# Swapping side chains on a minibinder for FlgN

The target is the FlgN protein from Eubacteriales, possibly a single domain of it.

Target sequence: MGEKSKDMIIKIQSLLEEKKAALEEIYELTLGQKNDIENNEGENLHGFIDKKQVEIDKIKKIDEDFEEAAKLLKEELQIESFESISVADYPEFKNIKDLITDIMDLARSIMELEEQNKIKVQNLIDDIKKDIKMVNSGQKFLKAYDKPNINISGIYIDSKK

Starting binder: QRDEEFRETLSELFEAISDAFKDDDDDDDEDDDDDELMKFLERVSKELEEEIKKALKSPSEAGLPDITKGLRRKVFISHAYVDLIEEKREAR

Computed backbone of the complex, before any changes:
């Protein structure tokens, strides 16, 4: 293995470590959302989601850098996929494969927790709607006076706040 | 790009549903409008989950960007749910 390839492997390792750390933070924030839904009626969810967006923006940048670095390494090694690399031939790749496995396991865990939280949020919305119906006795005043738009687009993109 | 199209489509659909609700001053049940919005969010979330599951089946570096793209879009959907909670809480 040439010294240029070792430098590329080190760079890729660093990017994957940063991505894993950001996903670990997202997992912890998602647990915090669960506790907030269960114990505080979800009153702090915006704060958790804002913090998750910060980590998501980091990952977007990491993914861009990783794609470029991975492309260059594949060209240097004349391969199409990291799966074709034998750890017996390139022991330095064991950490990369382990990190990829860890990242995929984290993604699965985050997905499972997000699904649980989604169901609880749907139930919370239904409970609030029942409270509104009991107060209004069938009156639609609150919906007719809804001035705020649901501002989905203003929060997600690019972190350009 | 695809993130921008996703966001724009979702925002247009939310605005269209919100506008239809505001124009309905009749005795119609406003729960139907909220139910349609929640059904839309559920469908989009389910499609994102399937995309992420496909990417997870490929244990290679090629699947990593697709996994995190899907997670980014699920965070966007989560924000839509939270906005809806706050809207309903303020109306209560």
């Amino acid at each position: 293995m040439g010294e240029k390839s070792k430098d590329m492997i080190i760079k890729i390792q660093s990017l994957l470590e940063e991505k894993k750390a950001a996903l670990e933070e997202i997992y912890e924030l998602t647990l915090g959302q669960k506790n907030d839904i269960e114990n505080n009626e979800g009153e702090n969810l915006h704060g958790f989601i804002d913090k998750k967006q910060v980590e998501i923006d980091k990952i977007k940048k990491i993914d861009e850098d990783f794609e470029e670095a991975a492309k260059l390494l594949k060209e240097e090694l004349q391969i199409e996929s990291f799966e074709s690399i034998s750890v017996a031939d390139y022991p330095e790749f064991k950490n990369i494969k382990d990190l990829i496995t860890d990242i995929m396991d984290l993604a699965r865990s985050i997905m499972e927790l997000e699904e649980q939280n989604k169901i609880k949020v749907q139930n919370l919305i239904d409970d609030i709607k029942k409270d509104i119906k009991m107060v209004n006795s069938g009156q639609k005043f609150l919906k007719a006076y809804d001035k705020p738009n649901i501002n989905i687009s203003g929060i997600y993109i690019d972190s350009k706040k | 790009q695809r993130d921008e199209e996703f966001r724009e489509t979702l925002s247009e659909l939310f605005e269209a549903i919100s506008d239809a609700f505001k124009d309905d001053d009749d005795d119609d049940d406003e729960d139907d409008d909220d139910d349609e919005l929640m059904k839309f969010l559920e469908r989009v979330s389910k499609e994102l989950e399937e995309e992420i599951k496909k990417a997870l089946k490929s244990p290679s570096e090629a699947g990593l960007p697709d996994i995190t793209k899907g997670l980014r879009r699920k965070v966007f959907i989560s924000h839509a749910y939270v906005d809806l909670i706050e809207e309903k809480r303020e109306a209560r």

Every structure and outcome here is a model's prediction, untested by experiment.

## Trial 1: E30Q and V82D

Binder V82, in helix 3, rests against target L45, H46 and I49, while E30, in helix 2, has no lasting contact. Do E30Q and V82D strengthen predicted binding?

No, it gets far weaker, and the model cannot place the binder reliably. A charge against nonpolar L45 and I49 is the likely problem, though V82D is not tried alone. The starting design remains the parent, the best so far.

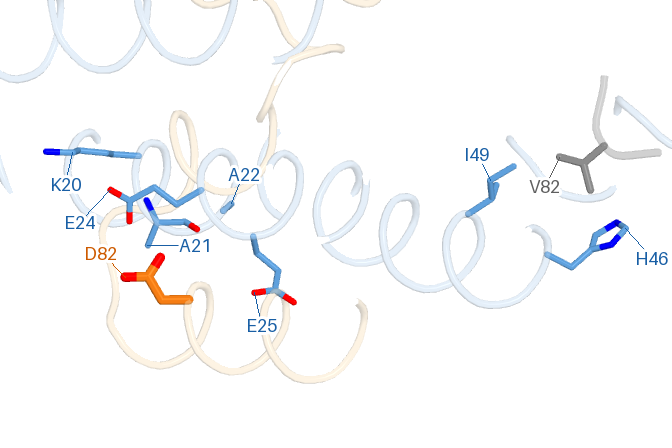
V82D overlaid on the parent's pose near target H46 and I49, with the old side chain gray, the new one orange and target residues blue. Dashes in these pictures mark polar contacts in a single prediction; only those that persist from model to model count as bonds in the text.

## Trial 2: L37V, R72K and Y81E

In helix 3, binder R72 touches target I56 and K60 and forms a salt bridge with D63. Binder Y81 lies against target K118, V121 and Q122, hydrogen-bonding to the last. Binder L37 has no stable contact. Would L37V, R72K and Y81E disrupt binding?

Yes, predicted binding is severely disrupted, leaving no dependable pose, and the parent stays. Lysine keeps the charge at 72, so suspicion falls on Y81E, which trades a broad ring for a small acid.

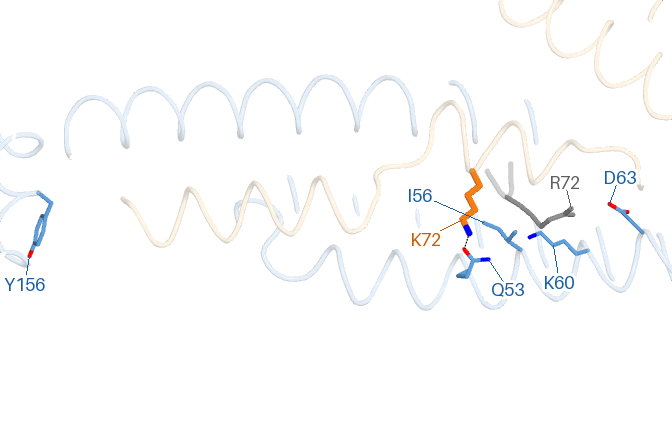
R72K beside target I56, K60 and D63.

## Trial 3: L10Y and E49Q

Binder L10, in helix 1, makes no steady contact. Binder E49, in helix 2, touches target M111 and sits near the like-charged E115. Should the L10Y, E49Q variant be considered a downgrade from the parent?

Yes, a large predicted downgrade, with no trustworthy pose, so it is dropped. Removing a repulsion ought to help, and the contacts do not explain this result.

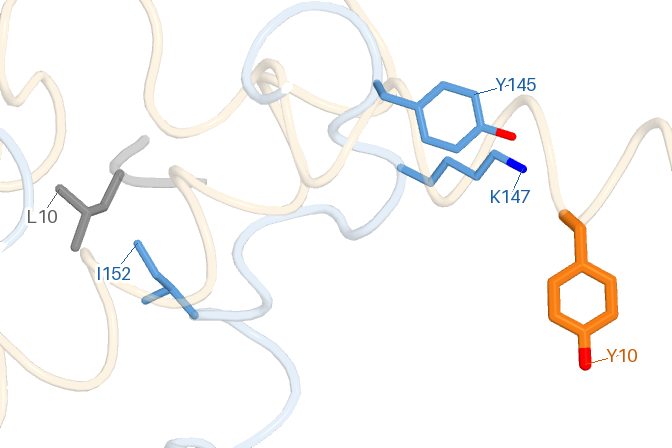
L10Y overlaid on the parent's pose, with target Y145, K147 and I152.

## Trial 4: D27Q and V82M

Binder D27 is a loop residue without a regular partner, and V82 meets target L45, H46 and I49. Do D27Q and V82M strengthen modelled binding?

No, it gets much weaker, the pose becomes uncertain, and the parent stands. Methionine is nonpolar but longer than valine. Together with trial 1, this suggests a site suited to a compact nonpolar residue, although each trial includes another swap.

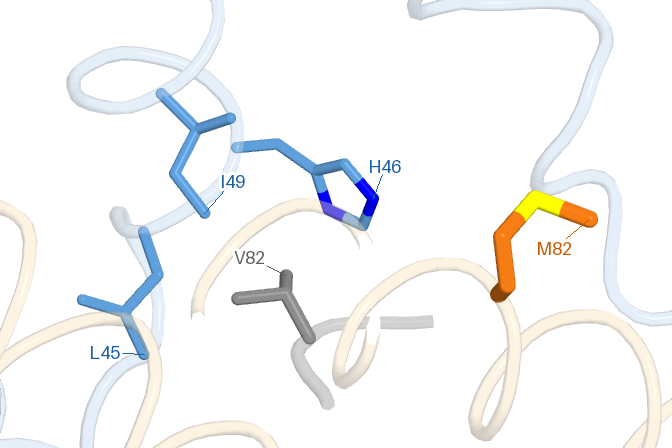
V82M overlaid on the parent's pose beside target L45, H46 and I49.

## Trial 5: S60F and T68N

Binder S60, in a loop, touches target E83. Binder T68, in helix 3, contacts target K19 and I59 and hydrogen-bonds to D63. Would S60F and T68N disrupt binding?

Yes, the model predicts heavy disruption and settles on no clear pose, so neither is kept. Phenylalanine may crowd the loop, or asparagine may fail to reproduce threonine's mix of hydroxyl and methyl groups.

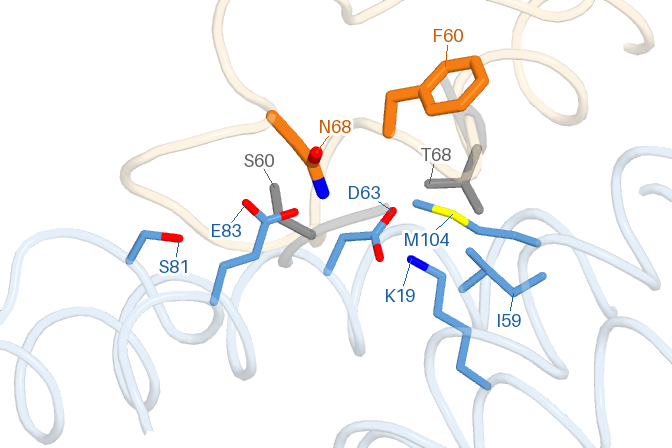
S60F and T68N overlaid on the parent's pose, with target K19, I59, D63 and E83.

## Trial 6: R72S, K74L and K88L

All three positions lie in helix 3. Binder R72 meets target I56, K60 and D63, binder K74 grazes target E114, and binder K88 lies on target I128 and I132. Is the R72S, K74L, K88L variant a downgrade?

No, it is a predicted upgrade and becomes the parent. S72 touches only target I56, L74 brushes target M111, and L88 contacts target K129 and I132. The pose shifts, and binder D3 pairs with target K60. Leucine plausibly suits these partly nonpolar surfaces better than lysine, but no swap can be credited alone. The salt bridge from position 72 appears dispensable.

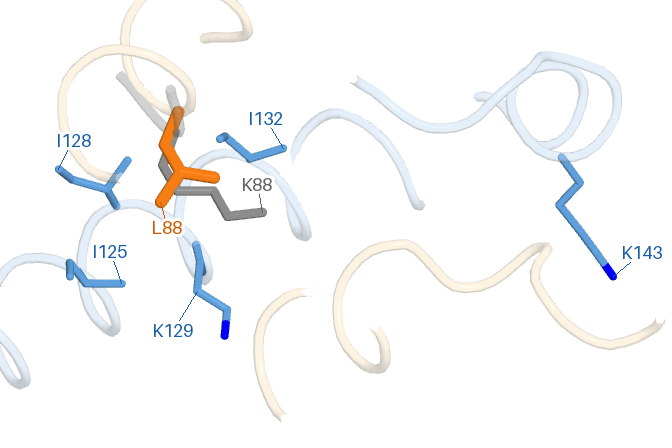
K88L among target I125, I128, K129 and I132.

## Trial 7: K46A and E61R

Binder K46, in helix 2, only skims target K118. Binder E61, in helix 3, nestles among target F66, K74, S81 and F82, forming a salt bridge with K74 and a hydrogen bond to the F82 backbone. Do K46A and E61R strengthen computed binding?

No, it gets weaker, and the parent is retained. In a shifted pose, A46 still skims target K118, but R61 merely brushes target S81 and E83. Reversing the charge beside the target's K74 probably costs the binder an anchor.

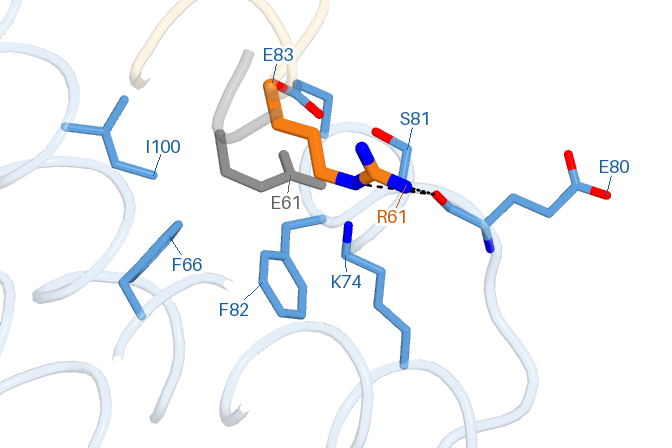
E61R near target F66, K74, S81, F82 and E83.

## Trial 8: L10W, K53A and S60E

Binder K53, in helix 2, touches target M111 and pairs with E115. Binder S60 now just grazes target E83, and L10 has no steady partner. Would L10W, K53A and S60E disrupt binding?

Yes, predicted binding suffers, so all are discarded. The pose moves, W10 and A53 hold no lasting contacts, and E60 meets target E83 and I100. Losing the lysine's contacts or bringing two acids together could explain the decline.

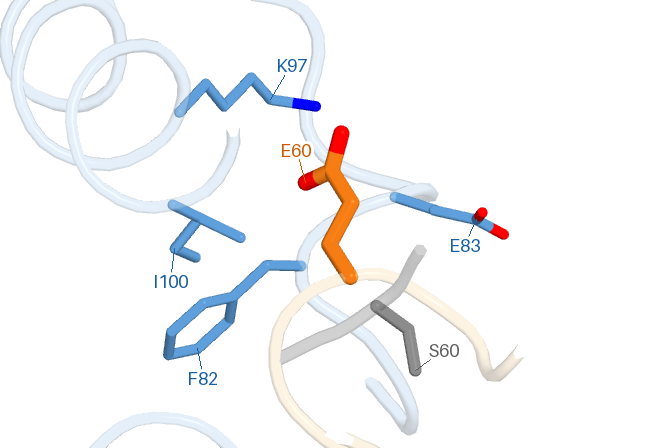
S60E with target F82, E83, K97 and I100.

## Trial 9: I52L and H79A

Binder I52, in helix 2, rests on target M111, and H79, in helix 3, on target I49. Should I52L with H79A count as a downgrade?

No, the model predicts an upgrade, and this becomes the parent. Both positions keep their partners. As the pose adjusts, binder L71 reaches target I110 and binder L74 settles onto target M111, while the salt bridges from binder D3 and K53 disappear. Leucine and alanine both favor helices and may seat more comfortably here, though their contributions cannot be separated.

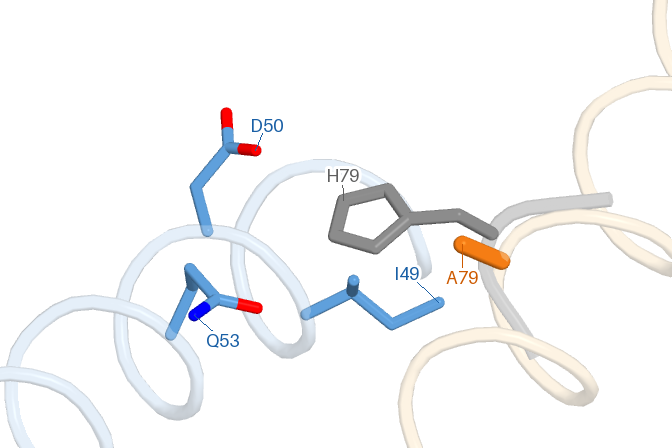
H79A beside target I49, D50 and Q53.

## Trial 10: K53E, S58N and E86D

Binder K53 touches target M111, loop residue S58 grazes target M104, and E86, in helix 3, contacts target H46. Do K53E, S58N and E86D strengthen predicted binding?

No, it stays about the same, and so does the parent. E53 leaves target M111 for a salt bridge with R108, while N58 and D86 only brush the old partners. The new ion pair may simply offset the lost packing.

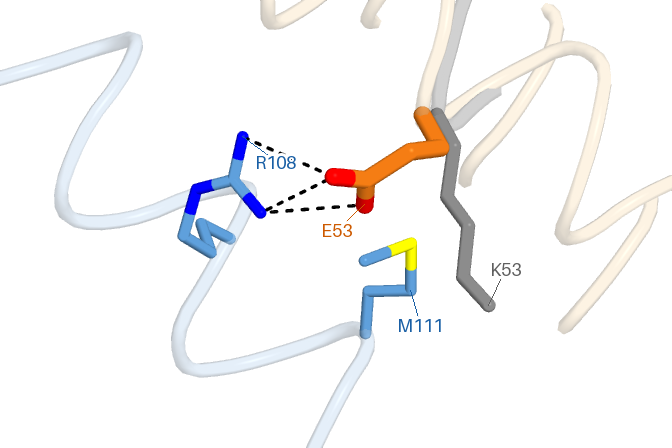
K53E with target R108 and M111.

## Trial 11: L56V and E86D

Binder L56, in helix 2, lies across target M104, R108 and M111, and its backbone hydrogen-bonds to R108. Binder E86 touches target H46. Would L56V and E86D disrupt binding?

No, modelled binding looks undisturbed, and the parent stays. With a shift in pose, V56 contacts target A107 and R108 and keeps the backbone bond, while D86 hydrogen-bonds to target H46. Both sites seem to tolerate a shorter side chain of similar chemistry.

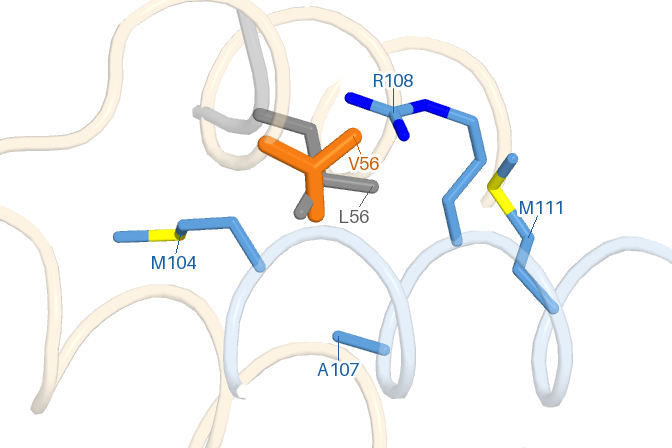
L56V among target M104, A107, R108 and M111.

## Trial 12: E42D, L56V and L71I

Binder E42, in helix 2, pairs with target K118 and hydrogen-bonds to Q122. Binder L56 spans target M104, R108 and M111, and binder L71 meets target A107 and I110. Is the E42D, L56V, L71I variant a downgrade?

No, it is essentially a lateral move in the prediction, and is not adopted. D42 keeps both interactions, V56 touches target A107 and R108 without the backbone bond, and I71 retains only target A107. New packing by binder P59 and L64 in the shifted pose may compensate.

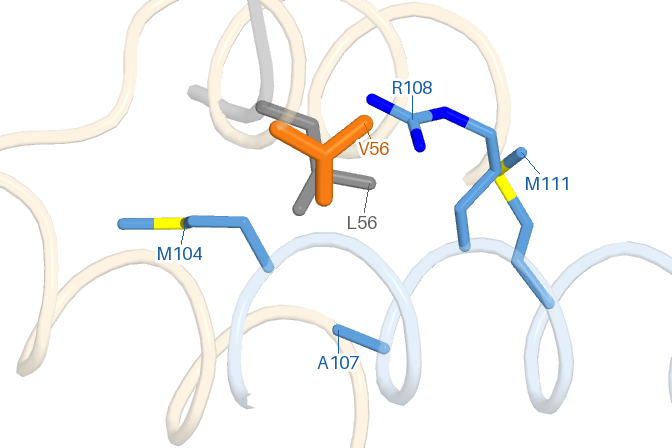
L56V in this variant, with target M104, A107, R108 and M111.

## Trial 13: E49D, L52K and I67L

Binder E49 now pairs with target K118 while staying near E115. Binder L52 rests on target M111, and I67, in helix 3, on target M104. Do E49D, L52K and I67L strengthen predicted binding?

No, it gets far weaker, and the parent stands. The pose changes: D49 loses its contacts, K52 remains against target M111, and L67 moves to target A107. Binder S45 also loses its hydrogen bond to target K118. A charge on the methionine patch and an acid too short to reach K118 are both plausible causes.

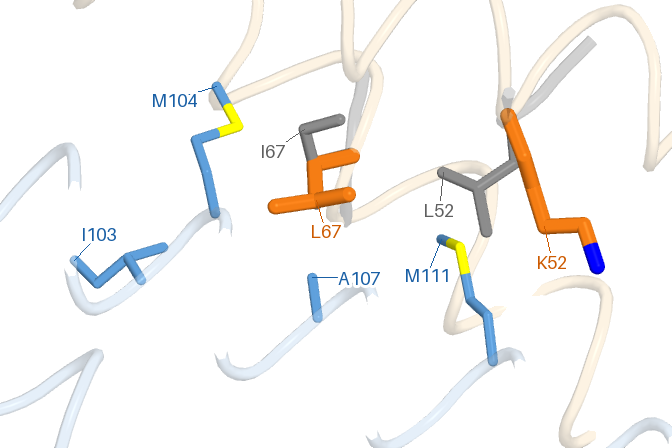
I67L and L52K near target I103, M104, A107 and M111.

## Trial 14: S45F and R92Q

Binder S45, in helix 2, hydrogen-bonds to target K118, and the terminal R92 grazes target I132. Would S45F and R92Q disrupt binding?

No, computed binding holds about level, and the parent is unchanged. In an altered pose, F45 lies on target E114, E115 and K118, and Q92 contacts target I132. A ring on this charged surface may only make up for the lost hydrogen bond.

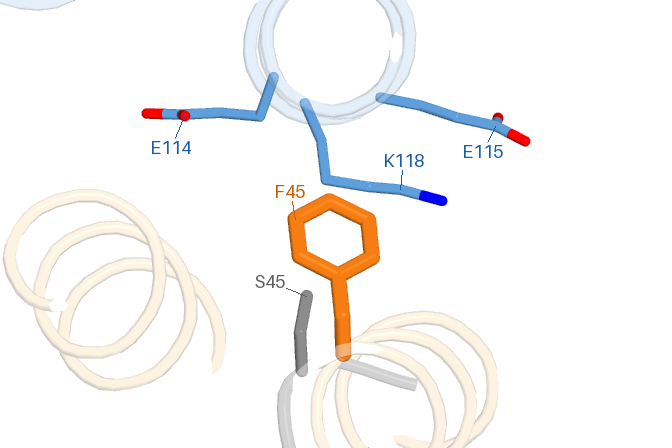
S45F beside target E114, E115 and K118.

## Trial 15: E42D, L84I and R92Q

Binder E42 bonds with target K118 and Q122, L84 in helix 3 touches target I125, and R92 skims target I132. Is the E42D, L84I, R92Q variant a downgrade?

No, it is predicted to be about even with the parent, which stays. Although the pose shifts, D42 and I84 keep the same partners, and Q92 rests on target I132. Preserving the chemistry at 42 and 84 probably explains the lack of change.

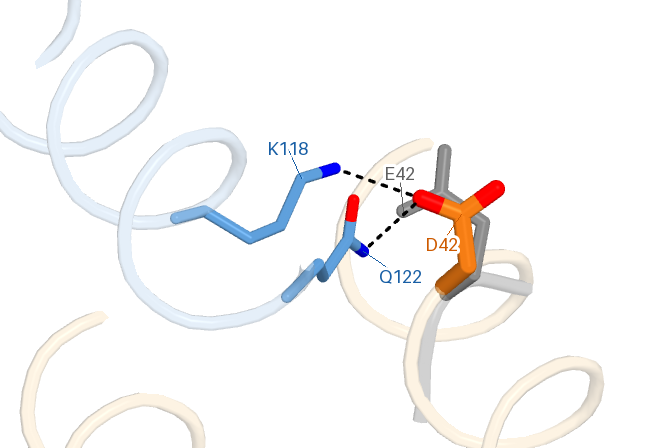
E42D with target K118 and Q122.

## The resulting design

The best design carries R72S, K74L and K88L from trial 6, plus I52L and H79A from trial 9. It is predicted to bind far better than the start, with a confidently modelled interface.

Final binder: QRDEEFRETLSELFEAISDAFKDDDDDDDEDDDDDELMKFLERVSKELEEELKKALKSPSEAGLPDITKGLSRLVFISAAYVDLIEELREAR

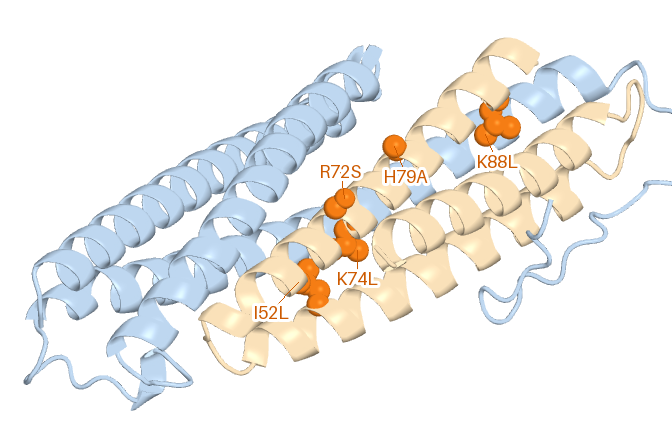
The final complex, with the target pale blue, the binder pale orange and side chains that differ from the start as orange spheres.

## What the predictions favor

The predictions favor nonpolar side chains along the target's helices. Binder L52, L56, I67, L71 and L74 cover the stretch from target M104 to M111. Small binder residues S72, A79 and V82 face target I56, I49 and L45. Binder Y81, L84, I85 and L88 follow the stretch from target V121 to I132.

Polar anchors complete the modelled interface: binder E61 for target K74, binder T68 for target K19 and D63, and binder E42 and E49 for target K118. Aspartate appears to serve equally at 42 and 86, as do valine at 56 and isoleucine at 71 and 84.

The predictions argue against charge or extra length at binder 82, an acid at 81, and a positive charge at 52 or 61. Replacing E49, L10, S60 or T68 also accompanies losses. Every trial combines swaps, so each warning about a single position remains an inference.